# Nanobody substitutions against a 2'-deoxynucleoside 5'-phosphate N-hydrolase 1-like protein

The target was 2'-deoxynucleoside 5'-phosphate N-hydrolase 1-like, from Gnathostomata.

Target sequence: MTDVGEDGAKGEDKYIHDRDLKWLEEADVIVAEVTQPSLGVGYEIGRAMHMNKKILCLFRTSSKHFLSAMIRGAENGTNLQVKDYSEKEVEIILQQYFEKQLQA

Starting nanobody, numbered sequentially along the chain: QVQLVESGGGLVQPGGSLRLSCAASGITSDIYEAGWYRQAPGKQRELVARSSYDGRTDYADSVKGRFTISRDNDKSTVYLQMNSLKPEDTAVYYCNIERASYDGRIYSVSWGQGTQVTVSS

Co-folded model of the target and the binder:
């Protein structure tokens, strides 16, 4: 069976977890969409912070959600930034962020 | 560790062609978005072309019809074919690779160091 639509198979879960953490470890920068609450997103951000990765968290202001204090309060001006965005602004925010990070 | 190395830049006359290559070492999956961006002095970096792992492509209006992004997954290499080059295309060209987490909300981003393209007579 090669259909990953059966999410939750034990082997598939470990593969997904290990792969995603490896990709975090290999990255120059992590970009996280944090609008909708997710245990998985929170877990990955926590792991990436422990790896000292540069992290940009994007929160859509037009949503009905509030951003978790665990994420918004983690902003530190060094390696984790939180940017609130509307759909029109996301490309500009990404352009400005990557230009700044690549100069560092 | 994933590392991206661009090559193929150089000096070319208007109307000429160049082919850029971006070799991605250390990558272990074909599931990634690939992109070419460019930055002229004093300007912000801008998207030039993007290629999804499923074959979809997208281009900036200024290069549409002149530039073609492609990828060779067996070599983990992304290409940008640039035809009918203009002086306005002068910039440092960067490739990037973005790998989305299983739920699609975390993107692990890697950038190359860039290759200079200069279009001048």
């Amino acid at each position: 069976m090669t259909d990953v639509g059966e999410d939750g198979a034990k082997g598939e879960d470990k593969y997904i977890h290990d792969r995603d953490l490896k990709w975090l470890e290999e990255a120059d920068v992590i970009v996280a969409e944090v609008t909708q609450p997710s245990l998985g997103v929170g877990y990955e951000i926590g792991r990436a912070m422990h790896m000292n990765k540069k992290i940009l968290c994007l929160f859509r202001t037009s949503s009905k959600h509030f951003l978790s204090a665990m994420i918004r309060g983690a902003e530190n001006g060094t390696n984790l930034q939180v940017k609130d965005y509307s759909e029109k602004e996301v490309e500009i925010i990404l352009q400005q962020y990557f230009e700044k990070q690549l100069q560092a | 560790q994933v590392q991206l190395v661009e090559s193929g830049g150089g000096l070319v006359q208007p109307g000429g062609s160049l082919r850029l290559s971006c070799a991605a070492s250390g990558i272990t999956s074909d599931i990634y978005e690939a992109g070419w961006y460019r930055q002229a002095p004093g300007k912000q970096r801008e998207l030039v072309a993007r290629s999804s792992y499923d074959g979809r492509t997208d281009y900036a209006d200024s290069v549409k019809g002149r530039f073609t992004i492609s990828r060779d997954n067996d070599k983990s290499t992304v290409y940008l074919q640039m035809n009918s080059l203009k002086p306005e295309d002068t910039a440092v060209y960067y490739c990037n690779i973005e790998r989305a987490s299983y739920d699609g909300r975390i993107y692990s981003v890697s950038w190359g160091q860039g290759t200079q393209v200069t279009v001048s007579s």

All structures and effects below come from comparing computed predictions of the interface, not from measurement.

## 1. R105H, Y107L, V109R

Combining R105H, Y107L and V109R in CDR3 gave a large predicted loss against the parent, the starting design. All three positions kept their backbone hydrogen bonds to the target's strands. However, H105 gave up the arginine's packing against target E33 and its bond to the Q36 backbone, while R109 left target V29. A charge in the valine's nonpolar site was a plausible cause.

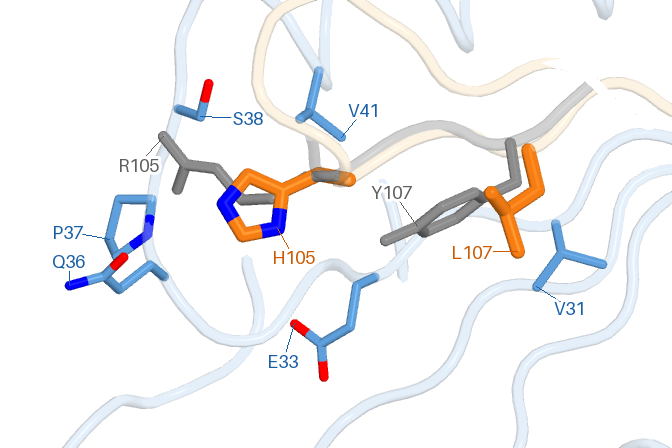
R105H and Y107L near target V31, E33, Q36 and V41, with old side chains gray, new ones orange and target residues blue. The close-ups each come from a single predicted structure, whose polar contacts are dashed; the description keeps to bonds found in a majority of the models.

## 2. R50Y, S101G, V109G

A large predicted loss followed R50Y in CDR2 with S101G and V109G in CDR3, and the mutant could not be placed reliably. The parent's R50 and S101 only grazed the target, whereas its V109 bonded to the backbone of target D28 and V29 and rested against V29 and F98. Glycine there may have both removed packing and loosened the strand.

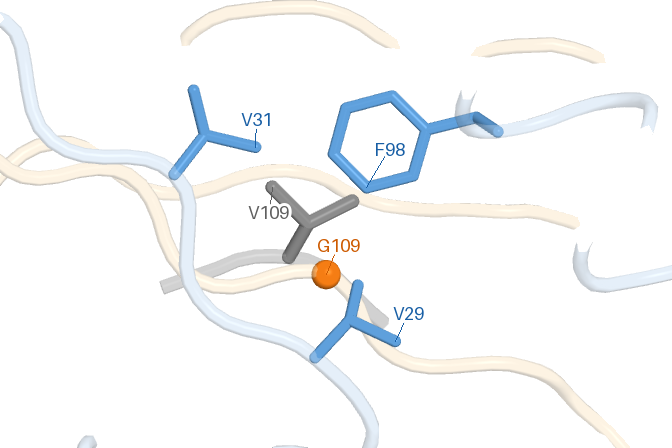
V109G beside target V29, V31 and F98.

## 3. G26N, I106S, S108G

The mutant carrying G26N, I106S and S108G showed a predicted loss. CDR1 position 26 stayed peripheral. In CDR3, S106 lost packing against target V41 and E44, and G108 gave up both the serine's contact with target W23 and its hydrogen bond to that residue's backbone.

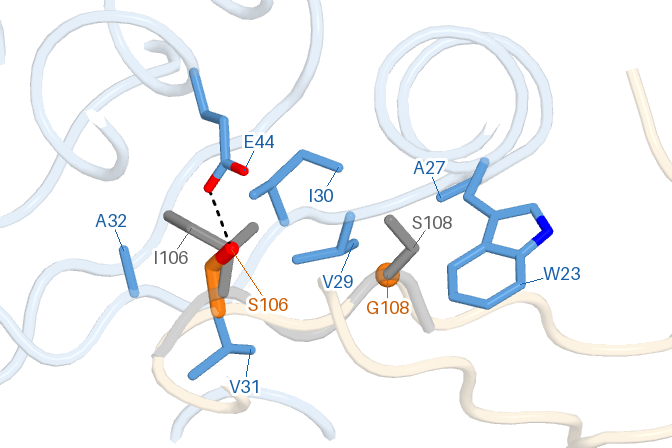
I106S and S108G near target W23, I30, A32 and E44.

## 4. I106S

I106S alone was enough for a predicted loss. The isoleucine had lain against target A32, V41 and E44; serine kept A32 and hydrogen-bonded to E44. That polar bond apparently could not replace the nonpolar surface removed.

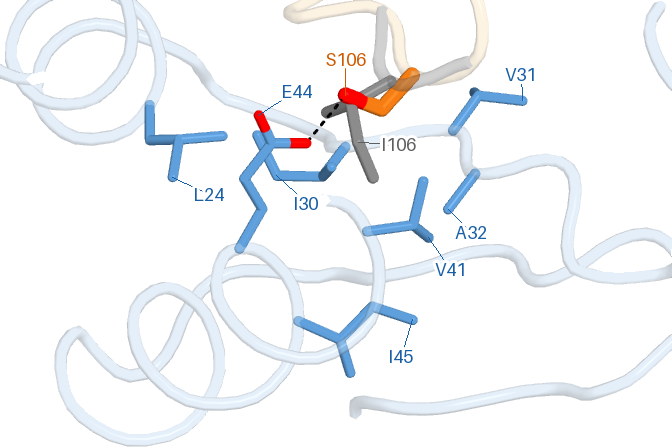
I106S among target A32, V41 and E44.

## 5. V109E

V109E also produced a predicted loss. Glutamate preserved the backbone bonds and still touched target V29 and F98, although framework Q44 lost contact with target E99. The likely cost was holding a carboxylate against hydrophobic side chains.

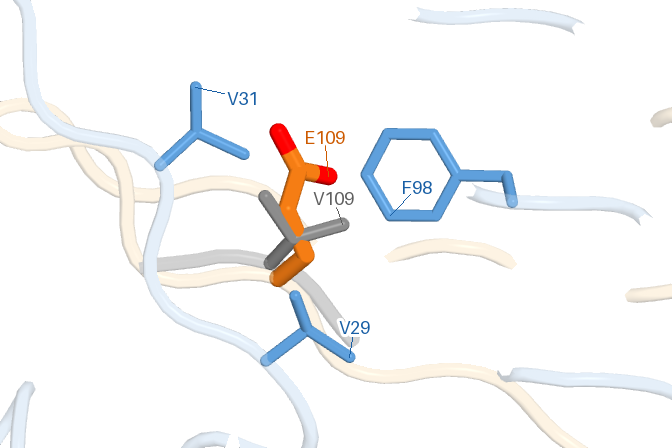
V109E against target V29, V31 and F98.

## 6. I106E

With I106E the predicted loss was large, and no dependable binding mode emerged. In the isoleucine's place, glutamate would sit between nonpolar target A32 and V41 and next to acidic E44, probably adding repulsion to the cost of burying a charge.

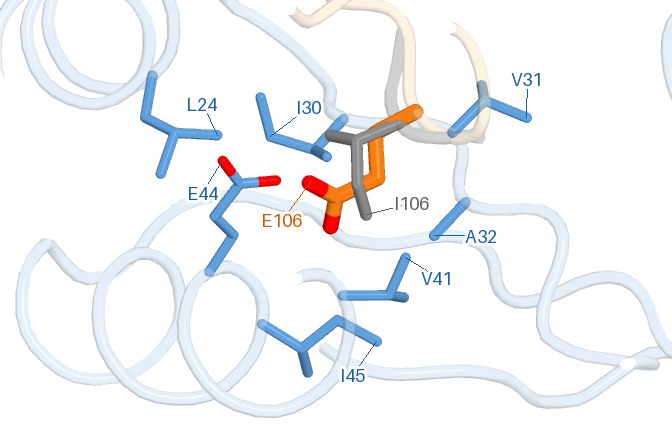
I106E with target A32, V41 and E44.

## 7. Y107W

Y107W left the prediction essentially unchanged, and the parent was kept. Both residues hydrogen-bonded to target V31 through the main chain, which suggested that the shape of the ring mattered little.

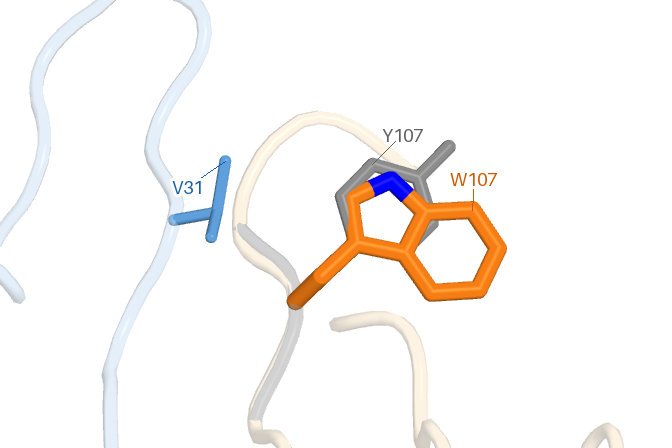
Y107W next to target V31.

## 8. V109P

Proline at this position, V109P, brought a large predicted loss. It lacks the amide hydrogen used in strand pairing, and the valine's bonds to target D28 and V29 vanished along with its packing. The disruption spread to framework W111, which lost target D28 and F98.

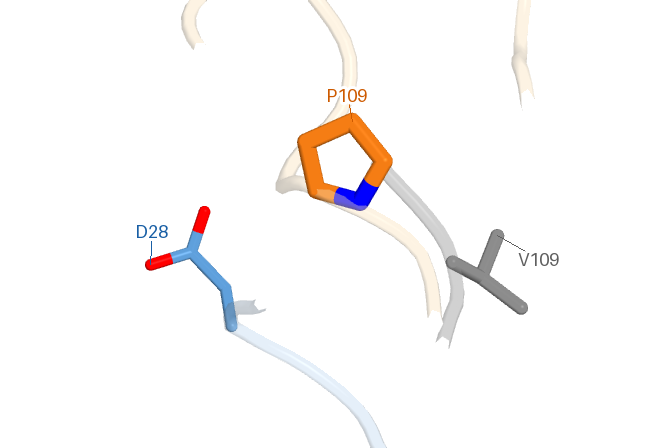
V109P near target D28, with the old binder superimposed on the new pose.

## 9. R99E

The CDR3 charge reversal R99E caused a large predicted loss. Glutamate still lay against target W23, but the arginine's salt bridge to target E26 was gone. This acidic patch appeared to need a positive partner.

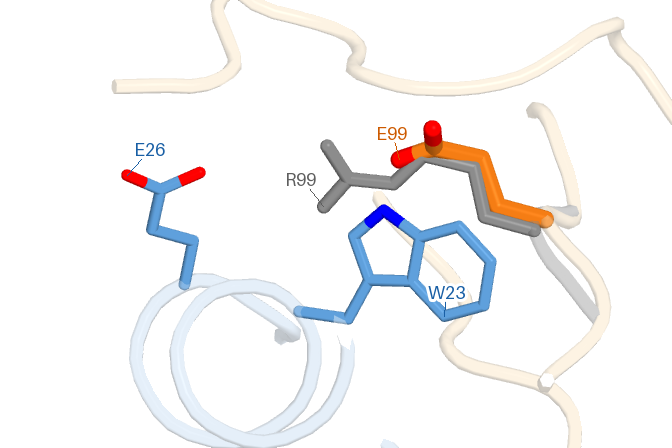
R99E with target W23 and E26.

## 10. Y107F

Y107F made no appreciable difference to the prediction and was not retained. Phenylalanine kept the backbone bond to target V31 and added some packing against it, so the tyrosine hydroxyl seemed dispensable.

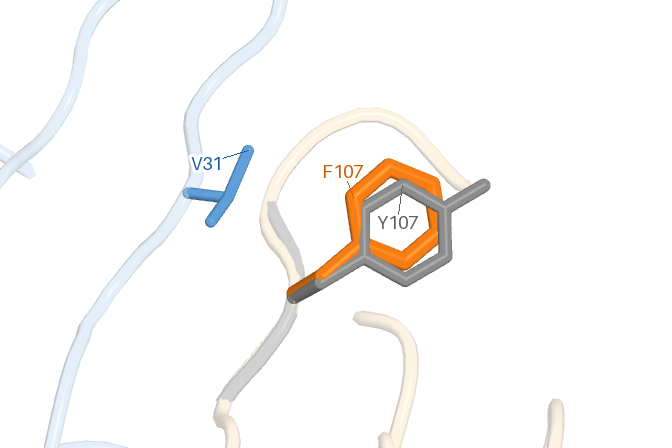
Y107F beside target V31.

## 11. T28V, R99N, S108R

Together, T28V, R99N and S108R gave a large predicted loss. CDR1 T28 had only brushed target K22, but N99 surrendered both target W23 and the E26 salt bridge. R108 lay against target W23 and A27 without the serine's hydrogen bond. The missing salt bridge fitted the R99E result, though its share could not be separated here.

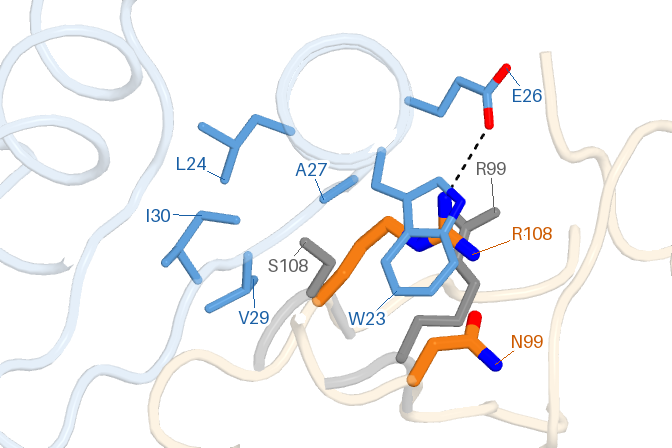
S108R and R99N near target W23, E26 and A27.

## 12. R105N, Y107L, S108F

R105N, Y107L and S108F yielded a predicted gain, and this mutant became the parent. N105 and L107 kept the backbone bonds to target E33 and V31, with the leucine also packing against V31. Where S108 had engaged only target W23, phenylalanine reached D20, W23, L24 and I30. Covering that largely hydrophobic patch could explain the gain, but this mutant alone could not apportion credit.

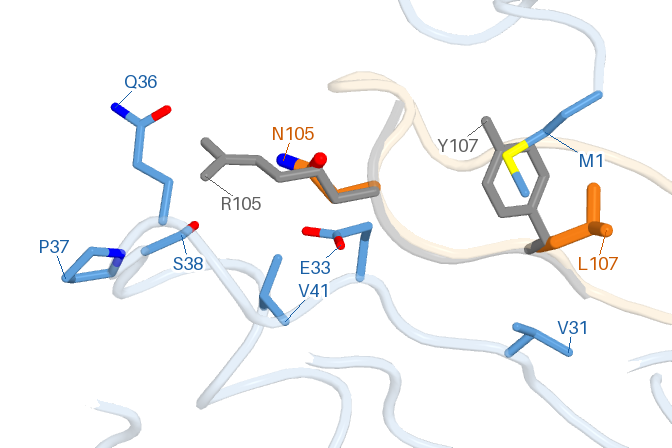
R105N and Y107L near target V31, E33 and V41.

## 13. I106Y, F108Y, V109E

Adding I106Y, F108Y and V109E resulted in a large predicted loss. The contacts did not readily explain it: Y106 additionally reached target I45, Y108 traded packing against target D20 for a hydrogen bond to E44, and E109 added target V31. V109E had already been unfavorable alone, and the two tyrosines may have brought crowding or buried hydroxyls.

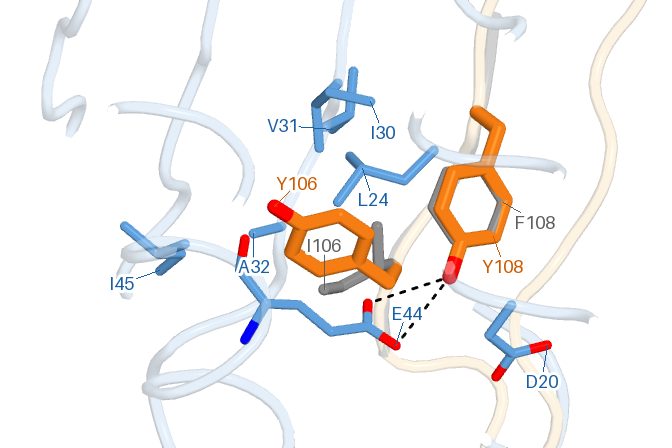
F108Y and I106Y among target D20, L24, I30, E44 and I45.

## 14. E98M

E98M, near the start of CDR3, gave a predicted gain and was carried into the parent. The glutamate had made no lasting contact, whereas methionine settled against target F98, a natural partner for a flexible nonpolar side chain. Elsewhere, binder S29 met target W23 and binder R50 formed a salt bridge with target E91, though binder D58 also drew close to that like charge.

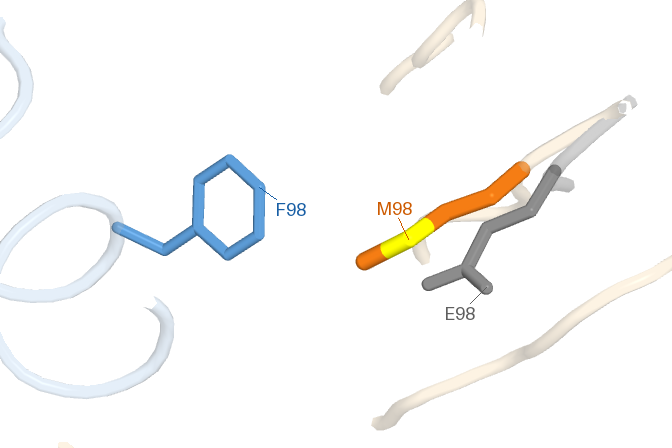
E98M against target F98.

## 15. D58P, Y102H, V109I

The combination of D58P, Y102H and V109I led to a large predicted loss. P58 removed the CDR2 charge near target E91, and H102 kept the tyrosine's contacts with target I16 and D20. I109, however, lost the backbone bonds and the packing against target V29 and F98, while framework contacts with the target's Q95 and E99 also went. The site may be too tight for isoleucine, although proline could equally have disturbed the fit.

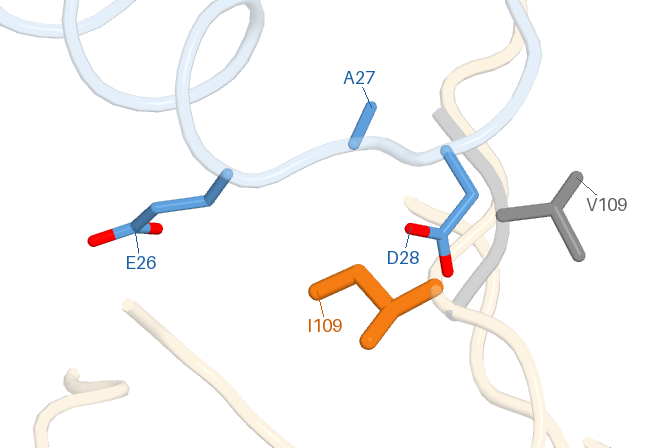
V109I near target A27 and D28, with the old binder overlaid on the new pose.

## 16. F108S

Reverting position 108 with F108S produced a predicted loss. Serine retained only target W23 from the phenylalanine's patch of D20, W23, L24, A27 and I30. This isolated the ring's contribution and supported its role in the earlier gain.

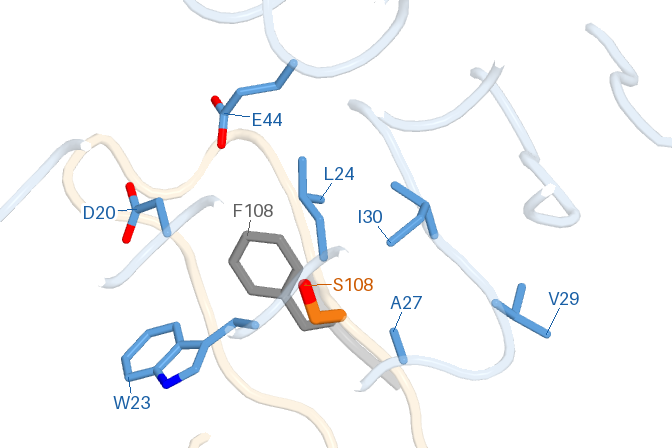
F108S with target D20, W23, L24, A27 and I30.

## 17. S29G

S29G in CDR1 was effectively neutral in the prediction, so the parent stood. Contact with target W23 faded and binder F108 slipped from target I30, apparently at little cost.

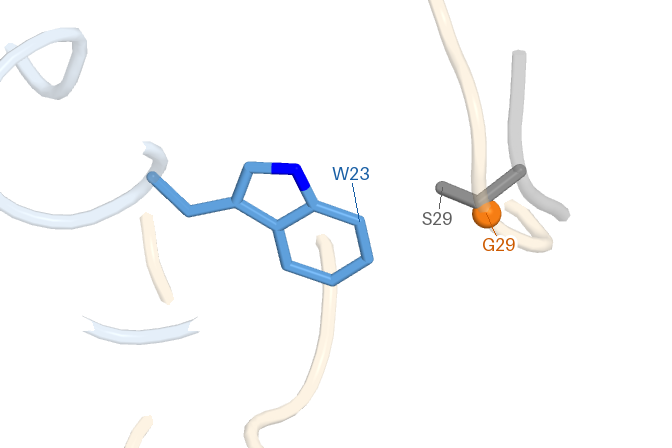
S29G beside target W23.

## 18. S29F, Y102L, I106L

S29F, Y102L and I106L together gave a large predicted loss. F29 left target W23, and L102 lost target I16 while keeping its backbone bond to D20. The pose shifted: L106 abandoned the isoleucine's site and paired with target V31, binder N105 lost its bond to target E33, and binder M98 left target F98. This suggested a slip in strand register that could not be assigned to one substitution.

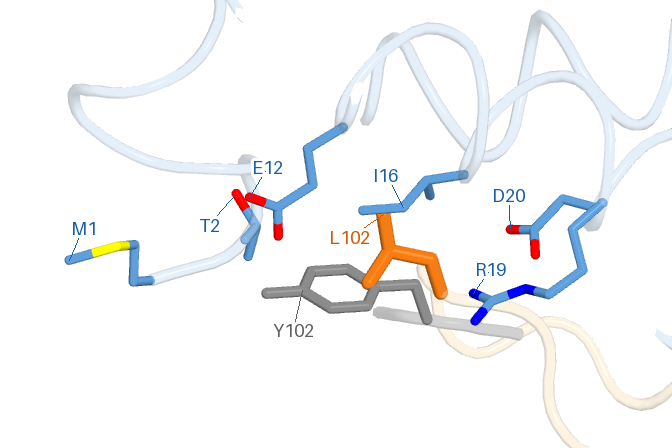
Y102L near target I16, R19 and D20.

## What the target favors

The best design overall was mutant 14, which carried E98M, R105N, Y107L and S108F. It showed a predicted gain over the start and had a confidently modelled interface.

Final sequence: QVQLVESGGGLVQPGGSLRLSCAASGITSDIYEAGWYRQAPGKQRELVARSSYDGRTDYADSVKGRFTISRDNDKSTVYLQMNSLKPEDTAVYYCNIMRASYDGNILFVSWGQGTQVTVSS

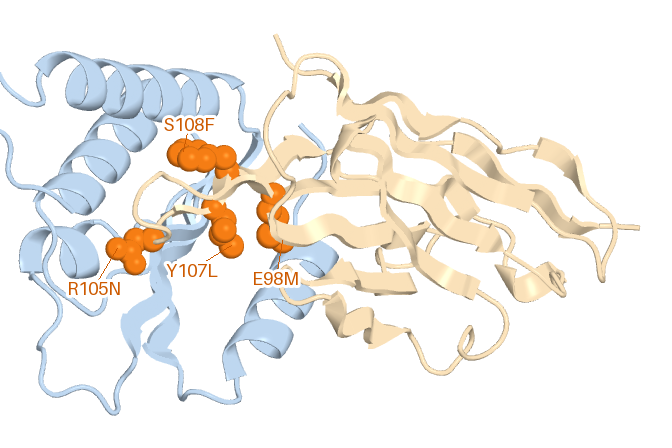
The final complex, with the target pale blue, the binder pale orange and side chains that differ from the start as orange spheres.

The predictions favored a CDR3 paired like a β-strand with the target, with binder positions 105, 107 and 109 bonding to the backbone of target E33, V31 and D28/V29. Position 107 accepted several aromatic side chains, and the best design held leucine there and asparagine at 105.

Nonpolar side chains appeared to anchor this pairing: binder I106 against target I30, A32 and E44, binder F108 across target W23, L24 and I30, and binder V109 against target V29 and F98. Binder M98 added cover for target F98. The clearest electrostatic preference was for binder R99 opposite target E26.

The predictions argued against serine or glutamate at 106, serine at 108, an acid at 99, and glutamate or proline at 109. Every mutant that replaced V109 showed a predicted loss, making that valine a residue to keep.